The surface covered by the binder in this study was a largely helical patch on a tellurite resistance TerB family protein from Alphaproteobacteria. It combined valines and methionines with polar and charged side chains, and included a short stretch of loop.

Target sequence: MEVDQNTRSQGPGRLIASLFAGLRGRGVDNVIDVPTAVMIPIVAAMLADGRVEPEELLQIESVCASSPIYERNSSAENDYIISRAGKLIQDHGLDGACQRACQCLSPALRETAFVHAVRVIFSDGYVGQLEREVIDKMISWLEMDRERARMMVDVVSVMQHTAIA

Starting minibinder, 71 residues: SDPELLREVADFLRNAFGDDEAFRPILERLRNHPDAFARYVGRQLLRQRARREGPEAVRPFVEEFGRPEAQ

All structures and binding effects were predicted by a model, and experiments might tell a different story. A script chose the mutations, and each mutant was built from and compared with the working design, the best one found up to that point.

## Mutant 1: Y40N

Y40N, in the binder's third helix, was predicted to bind worse than the starting design. It exchanged a large aromatic ring for a small amide. Neither design could be placed reliably on the target, so contacts could not explain the loss. Y40 stayed.

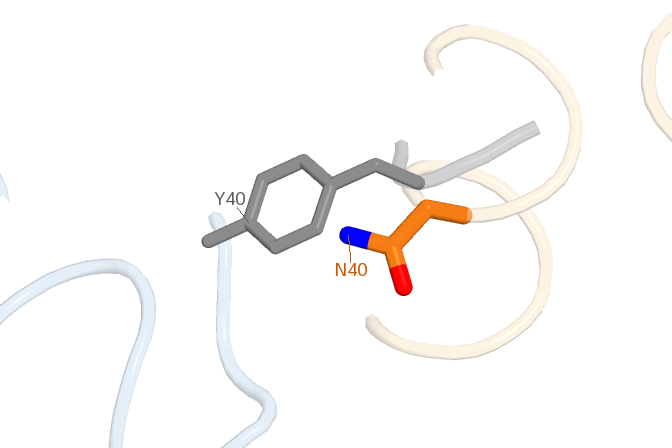
Y40N in an overlay of the two binders, with the old side chain gray and the new one orange; target residues, blue in close-ups, are too distant to appear here. Here and below, any dashes link polar atoms that lie close in one sampled model; the text goes by what most predictions agree on, which may be fewer bonds.

## Mutant 2: F37I

F37I, also in helix 3, came out behind in the prediction. Isoleucine kept the position hydrophobic but replaced a flat ring with a branched chain. The binding geometry was uncertain before and after, leaving the cause open, and F37 was retained.

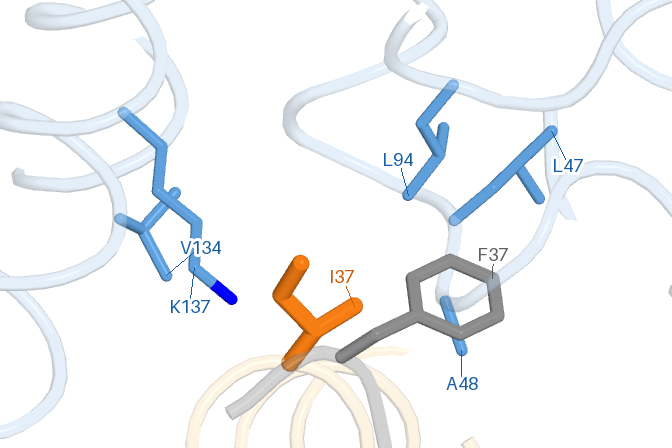
F37I, with the old binder overlaid on the new pose, near target L47, A48, L94, V134 and K137.

## Mutant 3: L45A

L45A was predicted to be harmful and was dropped. Alanine removed most of a hydrophobic side chain from helix 3, but there was still no dependable interface against which to interpret the change.

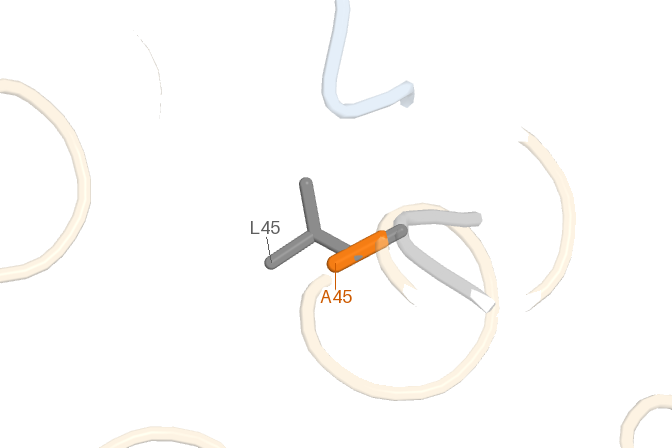
L45A in overlay, with no target residue near enough to draw.

## Mutant 4: F37E

With F37E, the binder was predicted to bind worse. An acid took the place of the helix 3 aromatic ring, and the binder's placement remained too uncertain to say why this hurt. The starting sequence remained the working design.

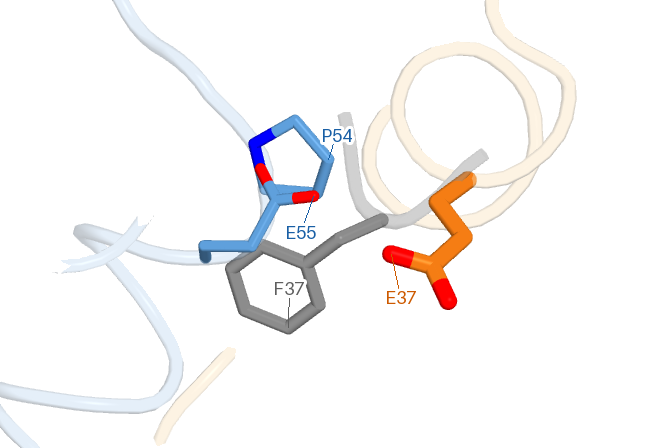
F37E, with the old binder overlaid on the new pose, near target P54 and E55.

## Mutant 5: Q44E

Q44E came out ahead in the prediction and was carried forward. The binder now took up a credible position, with E44 of helix 3 resting against target M159. Glutamate resembles glutamine in size but carries a negative charge. Its methylene groups can lie against a methionine, but so can those of glutamine, so this contact alone did not explain the gain.

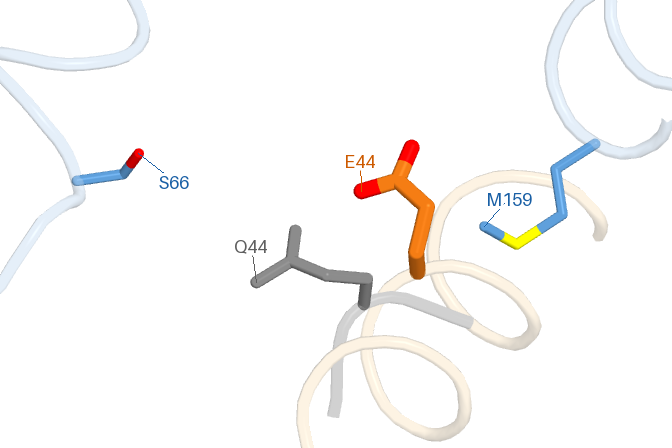
Q44E beside target S66 and M159.

## Mutant 6: Q48L

Q48L, a turn further along helix 3, was predicted to be helpful. The glutamine had touched target M159 and hydrogen-bonded to its backbone. Leucine gave up that bond, kept the M159 contact and reached target A163. Elsewhere, binder L13 met target T162, while binder L45 left M159. A nonpolar side chain probably suited this methionine and alanine surface better than an amide, which must shed water to form its hydrogen bond. L48 joined the working design.

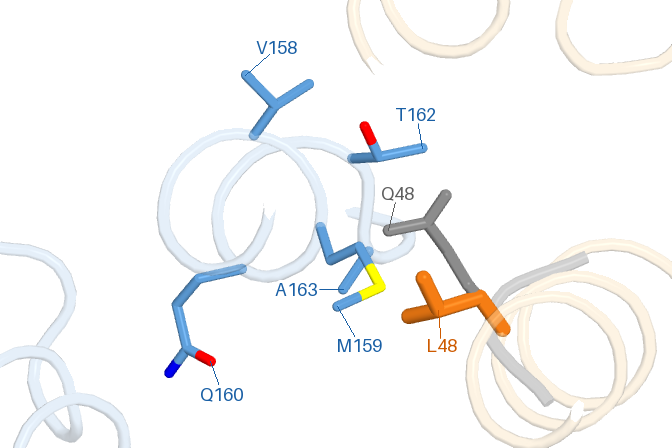
Q48L among target V158, M159, Q160, T162 and A163.

## Mutant 7: L13Y and F37M

Together, L13Y and F37M were predicted to be very harmful. In helix 1, L13 had lain against target V158, M159 and T162, while F37 in helix 3 had covered target V115, M152, V155 and V156. The mutant had no trustworthy placement. Tyrosine may have been too bulky, or flexible methionine a poor substitute for a rigid ring, but the effects could not be separated. Neither was kept.

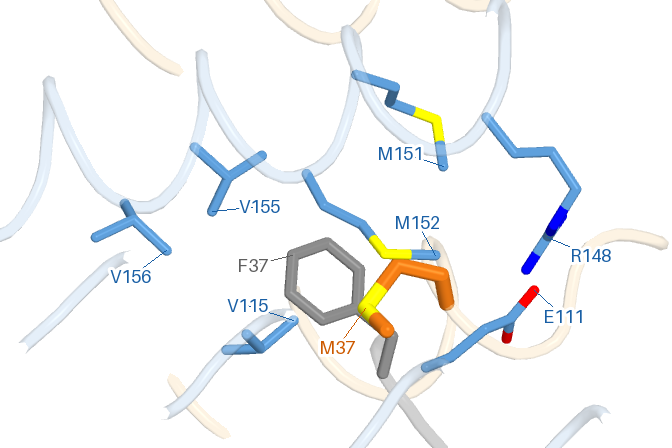
F37M with target residues including V115, M152, V155 and V156.

## Mutant 8: D35E and F37D

The pair D35E and F37D came out far behind in the prediction and was discarded. D35, in the loop before helix 3, had formed a salt bridge with target R148 while lying near the like-charged target E111. After mutation the binder no longer docked convincingly. Putting aspartate in the hydrophobic site of F37 was a plausible cause, since burying a charge is costly, although the longer acid at position 35 could also have contributed.

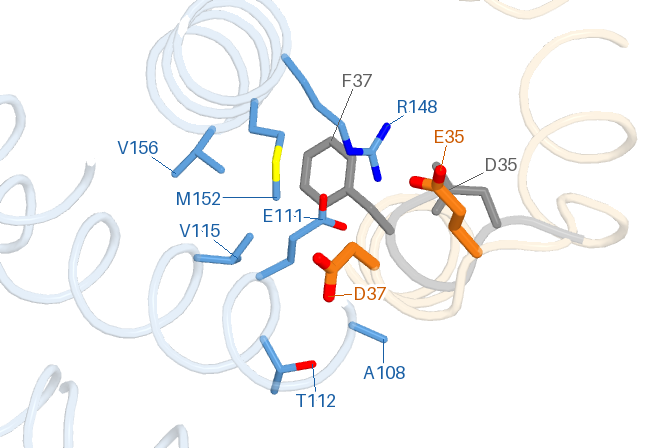
D35E and F37D, overlaid on the earlier pose, near target residues including E111, V115, R148 and M152.

## Mutant 9: L13N

The L13N mutant was predicted to bind worse. Asparagine still touched target V158 and T162 and added a hydrogen bond to the V158 backbone, but it lost target M159. Helix 1 also lost the contact of P3 with target M151 and the salt bridge from R14 to target D154. In helix 3, F37 traded target V156 for M151, and L45 regained target M159. The new hydrogen bond apparently did not repay the loss of leucine's nonpolar bulk and the accompanying rearrangement, and L13 stayed.

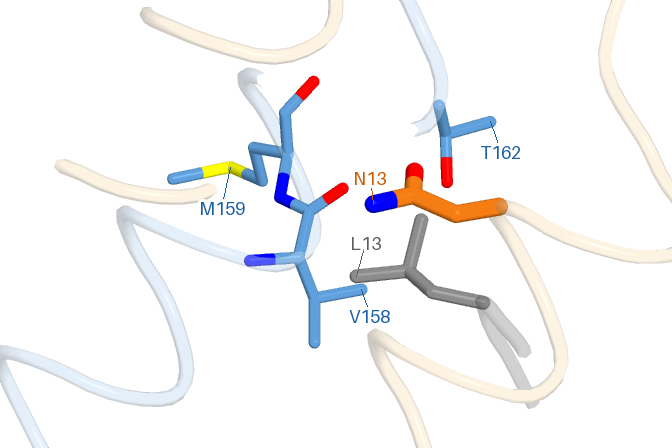
L13N against target V158, M159 and T162.

## Mutant 10: F17Q

F17Q was predicted to be harmless, though it offered no gain. The phenylalanine, in a binder loop, had leaned on target T162, which glutamine only grazed. This suggested that the ring's contact contributed little. The working design kept F17.

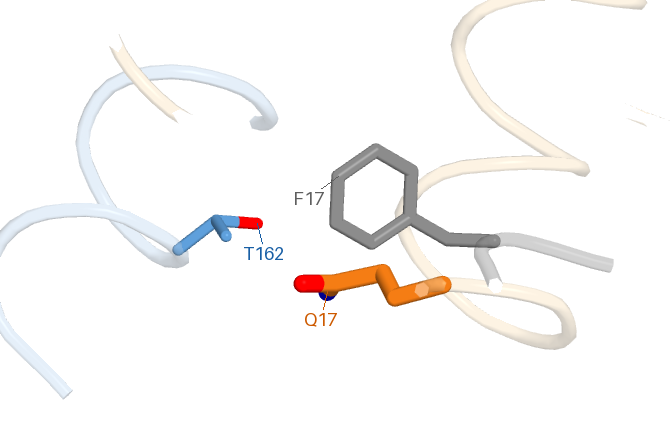
F17Q next to target T162.

## Mutant 11: R14Q

R14Q, in helix 1, was predicted to bind much worse and was set aside. Arginine had made a salt bridge with target D154 and lain along target V158, whereas the mutant could not be positioned with confidence. Glutamine is shorter and neutral, so the loss may have reflected reach, charge or both.

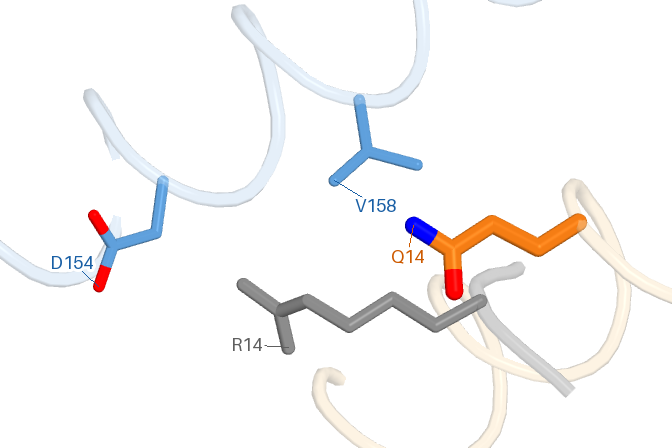
R14Q with target D154 and V158.

## Mutant 12: R14L

R14L also came out far behind in the prediction. Leucine could in principle have covered target V158, but it had no charge to offer target D154, and no reliable complex emerged. Hydrophobicity alone seemed insufficient here, and R14 remained.

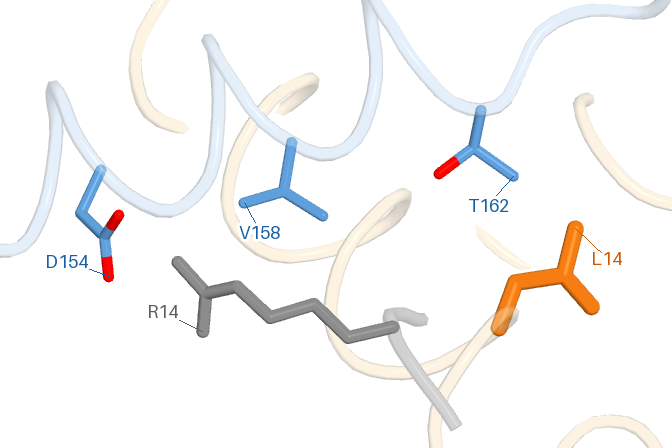
R14L, overlaid on the earlier pose, near target D154, V158 and T162.

## Mutant 13: H33S and Q71Y

Combining H33S with Q71Y gave a mutant that was predicted to bind better. Binder loop position 33 had no consistent contact with the target before or after. At the binder's C-terminus, Q71 had likewise been unengaged, but Y71 settled against target T112 and V115 and made a backbone hydrogen bond to target S67. Binder A70 also met target P68, while binder R47 approached target R119, a potentially repulsive pairing.

The tyrosine seemed the likelier contributor, because it brought the tail into the interface, but neither mutation was tested alone. Both were carried forward.

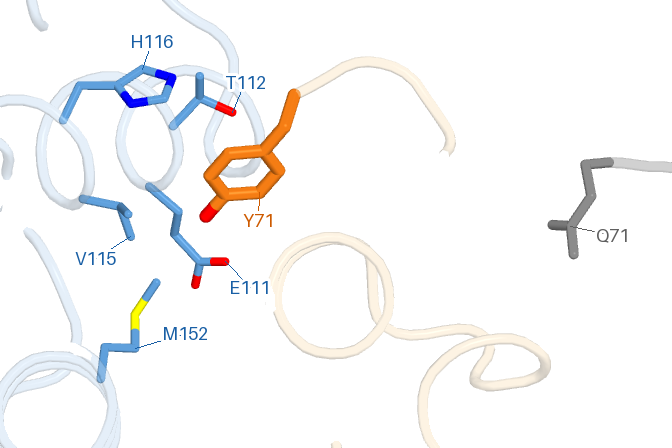
Q71Y, with the old binder overlaid on the new pose, among target E111, T112, V115, H116 and M152.

## Mutant 14: R14N

R14N was predicted to be harmful and was not adopted. The short amide lost the salt bridge to target D154 and only brushed target V158. The penalty was smaller than for glutamine or leucine, but the working design had changed in between, so the comparison was not direct. All these replacements were consistent with a preference for a long, positively charged side chain.

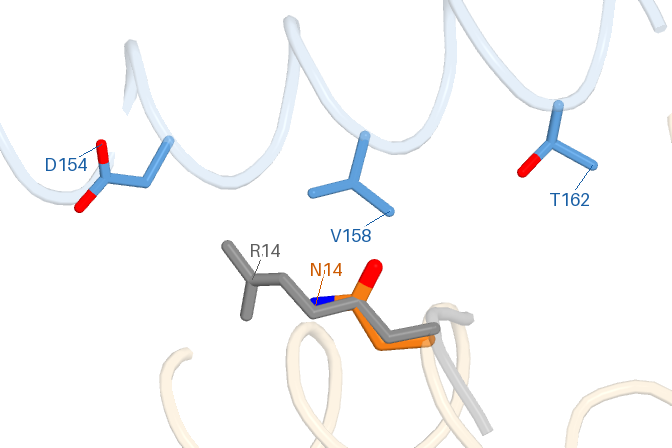
R14N near target D154, V158 and T162.

## Mutant 15: F37L

F37L was predicted to bind far worse. Phenylalanine had spanned target V115, M152, V155 and V156, and with leucine the binder's position became uncertain. Because this mutation came alone, it showed that position 37 itself was sensitive. The site probably needed the breadth and flat shape of the ring, which also fitted the setbacks with the other replacements there. F37 was kept.

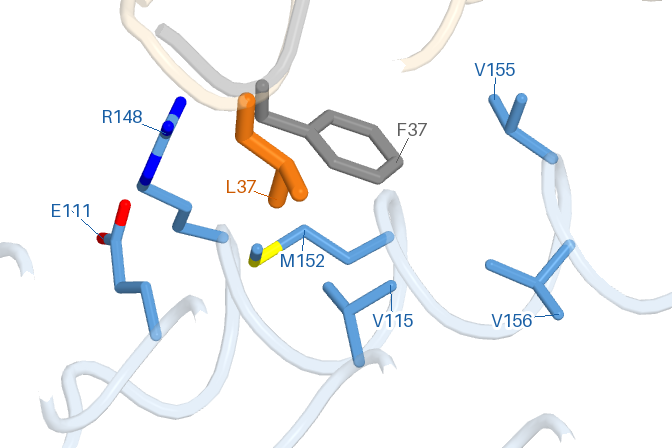
F37L, overlaid on the earlier pose, with target residues including V115, M152, V155 and V156.

## Mutant 16: R43K and E44K

The helix 3 pair R43K and E44K was predicted to be strongly harmful. R43 had hydrogen-bonded to the backbone of target S66, and E44 had rested on target M159. The mutant lacked a well-defined binding mode. Lysine at 43 may have missed the backbone bond, or the reversed charge at 44 may have been repelled by target R119 nearby. Neither effect was isolated, and both mutations were dropped.

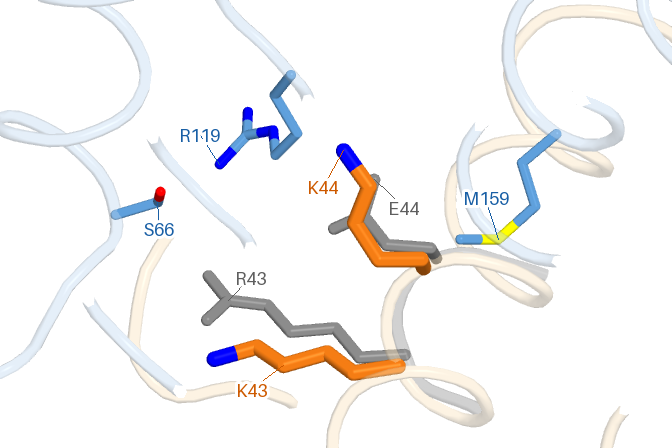
R43K and E44K, overlaid on the earlier pose, near target S66, R119 and M159.

## Mutant 17: A10I

A10I, in helix 1, came out ahead in the prediction and entered the working design. Alanine had scarcely reached target D154 and V158, whereas isoleucine sat against target D154 and V155, probably filling space left empty by the methyl group. Binder Y71 also gained contact with target E111.

Meanwhile, binder P3 lost target M151, binder F37 lost target V156, and the salt bridge between binder R14 and target D154 disappeared. That bridge was therefore dispensable in this background, and it may not have been the whole reason arginine was favored earlier.

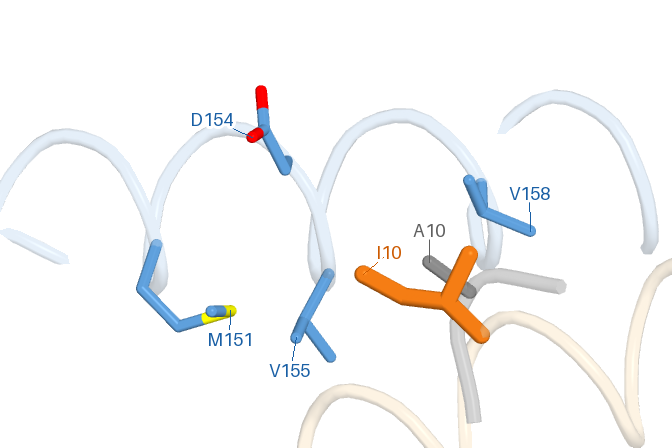
A10I among target M151, D154, V155 and V158.

## Mutant 18: P68A

P68A, in the binder's C-terminal loop, came out about level in the prediction. The binder's proline had only skimmed the target's own P68, and alanine made no lasting contact. Neither that light touch nor proline's rigidity appeared to matter much, and the working design was unchanged.

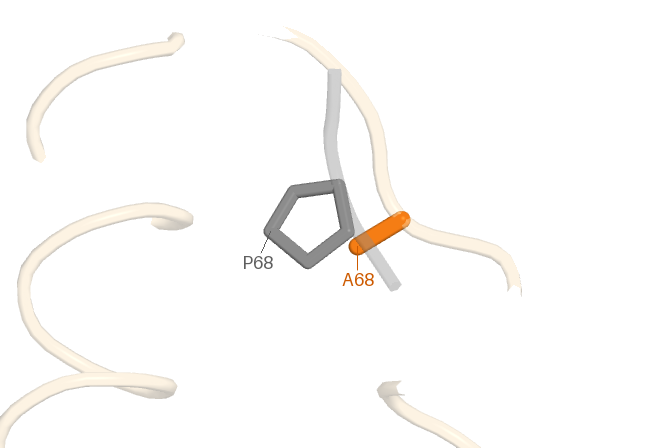
Binder mutation P68A, with no target residue close enough to show.

## What the predictions favored

The best design overall carried A10I, H33S, Q44E, Q48L and Q71Y. It was predicted to bind far better than the start, with a confidently modelled interface.

Final sequence: SDPELLREVIDFLRNAFGDDEAFRPILERLRNSPDAFARYVGRELLRLRARREGPEAVRPFVEEFGRPEAY

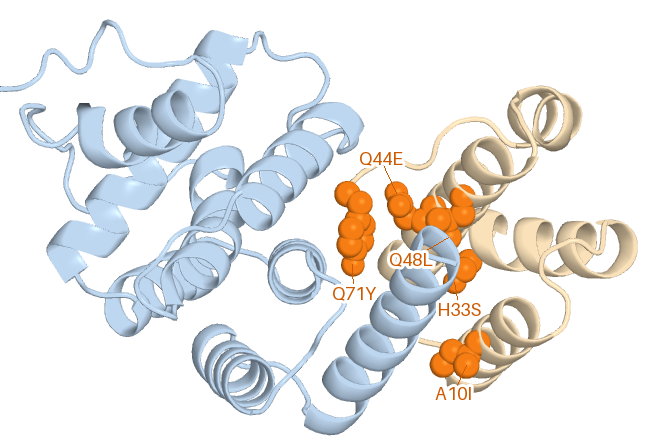
The final complex, with the target pale blue, the binder pale orange and the side chains that differ from the start as orange spheres.

The predictions favored close hydrophobic coverage of the target's valines and methionines. Binder helix 3 supplied the aromatic F37 over target V115, M152 and V155, and the aliphatic L48 against target M159 and A163. Binder Y40 lay on target V115, and binder V41 on target V155 and M159. In helix 1, the preferred side chains were isoleucine at 10, against target D154 and V155, and leucine at 13, against target V158, M159 and T162. Binder L6 and R7 covered target M151.

Around this core, the predictions favored arginine at binder position 14 and glutamate at 44, while binder D35 paired with target R148. They also favored the design with a terminal tyrosine, introduced together with S33. Its ring lay on target E111, T112 and V115, and backbone hydrogen bonds tied the binder's tail to target S67, T112 and H116.

The changes to avoid, according to the predictions, were aliphatic or acidic replacements for F37, a small amide at 13, neutral residues at 14, and lysines together at 43 and 44. At both 13 and 48, leucine was preferred over an amide that hydrogen-bonded to the target's backbone, suggesting that the surface around target M159 rewarded nonpolar fit more than an added polar bond.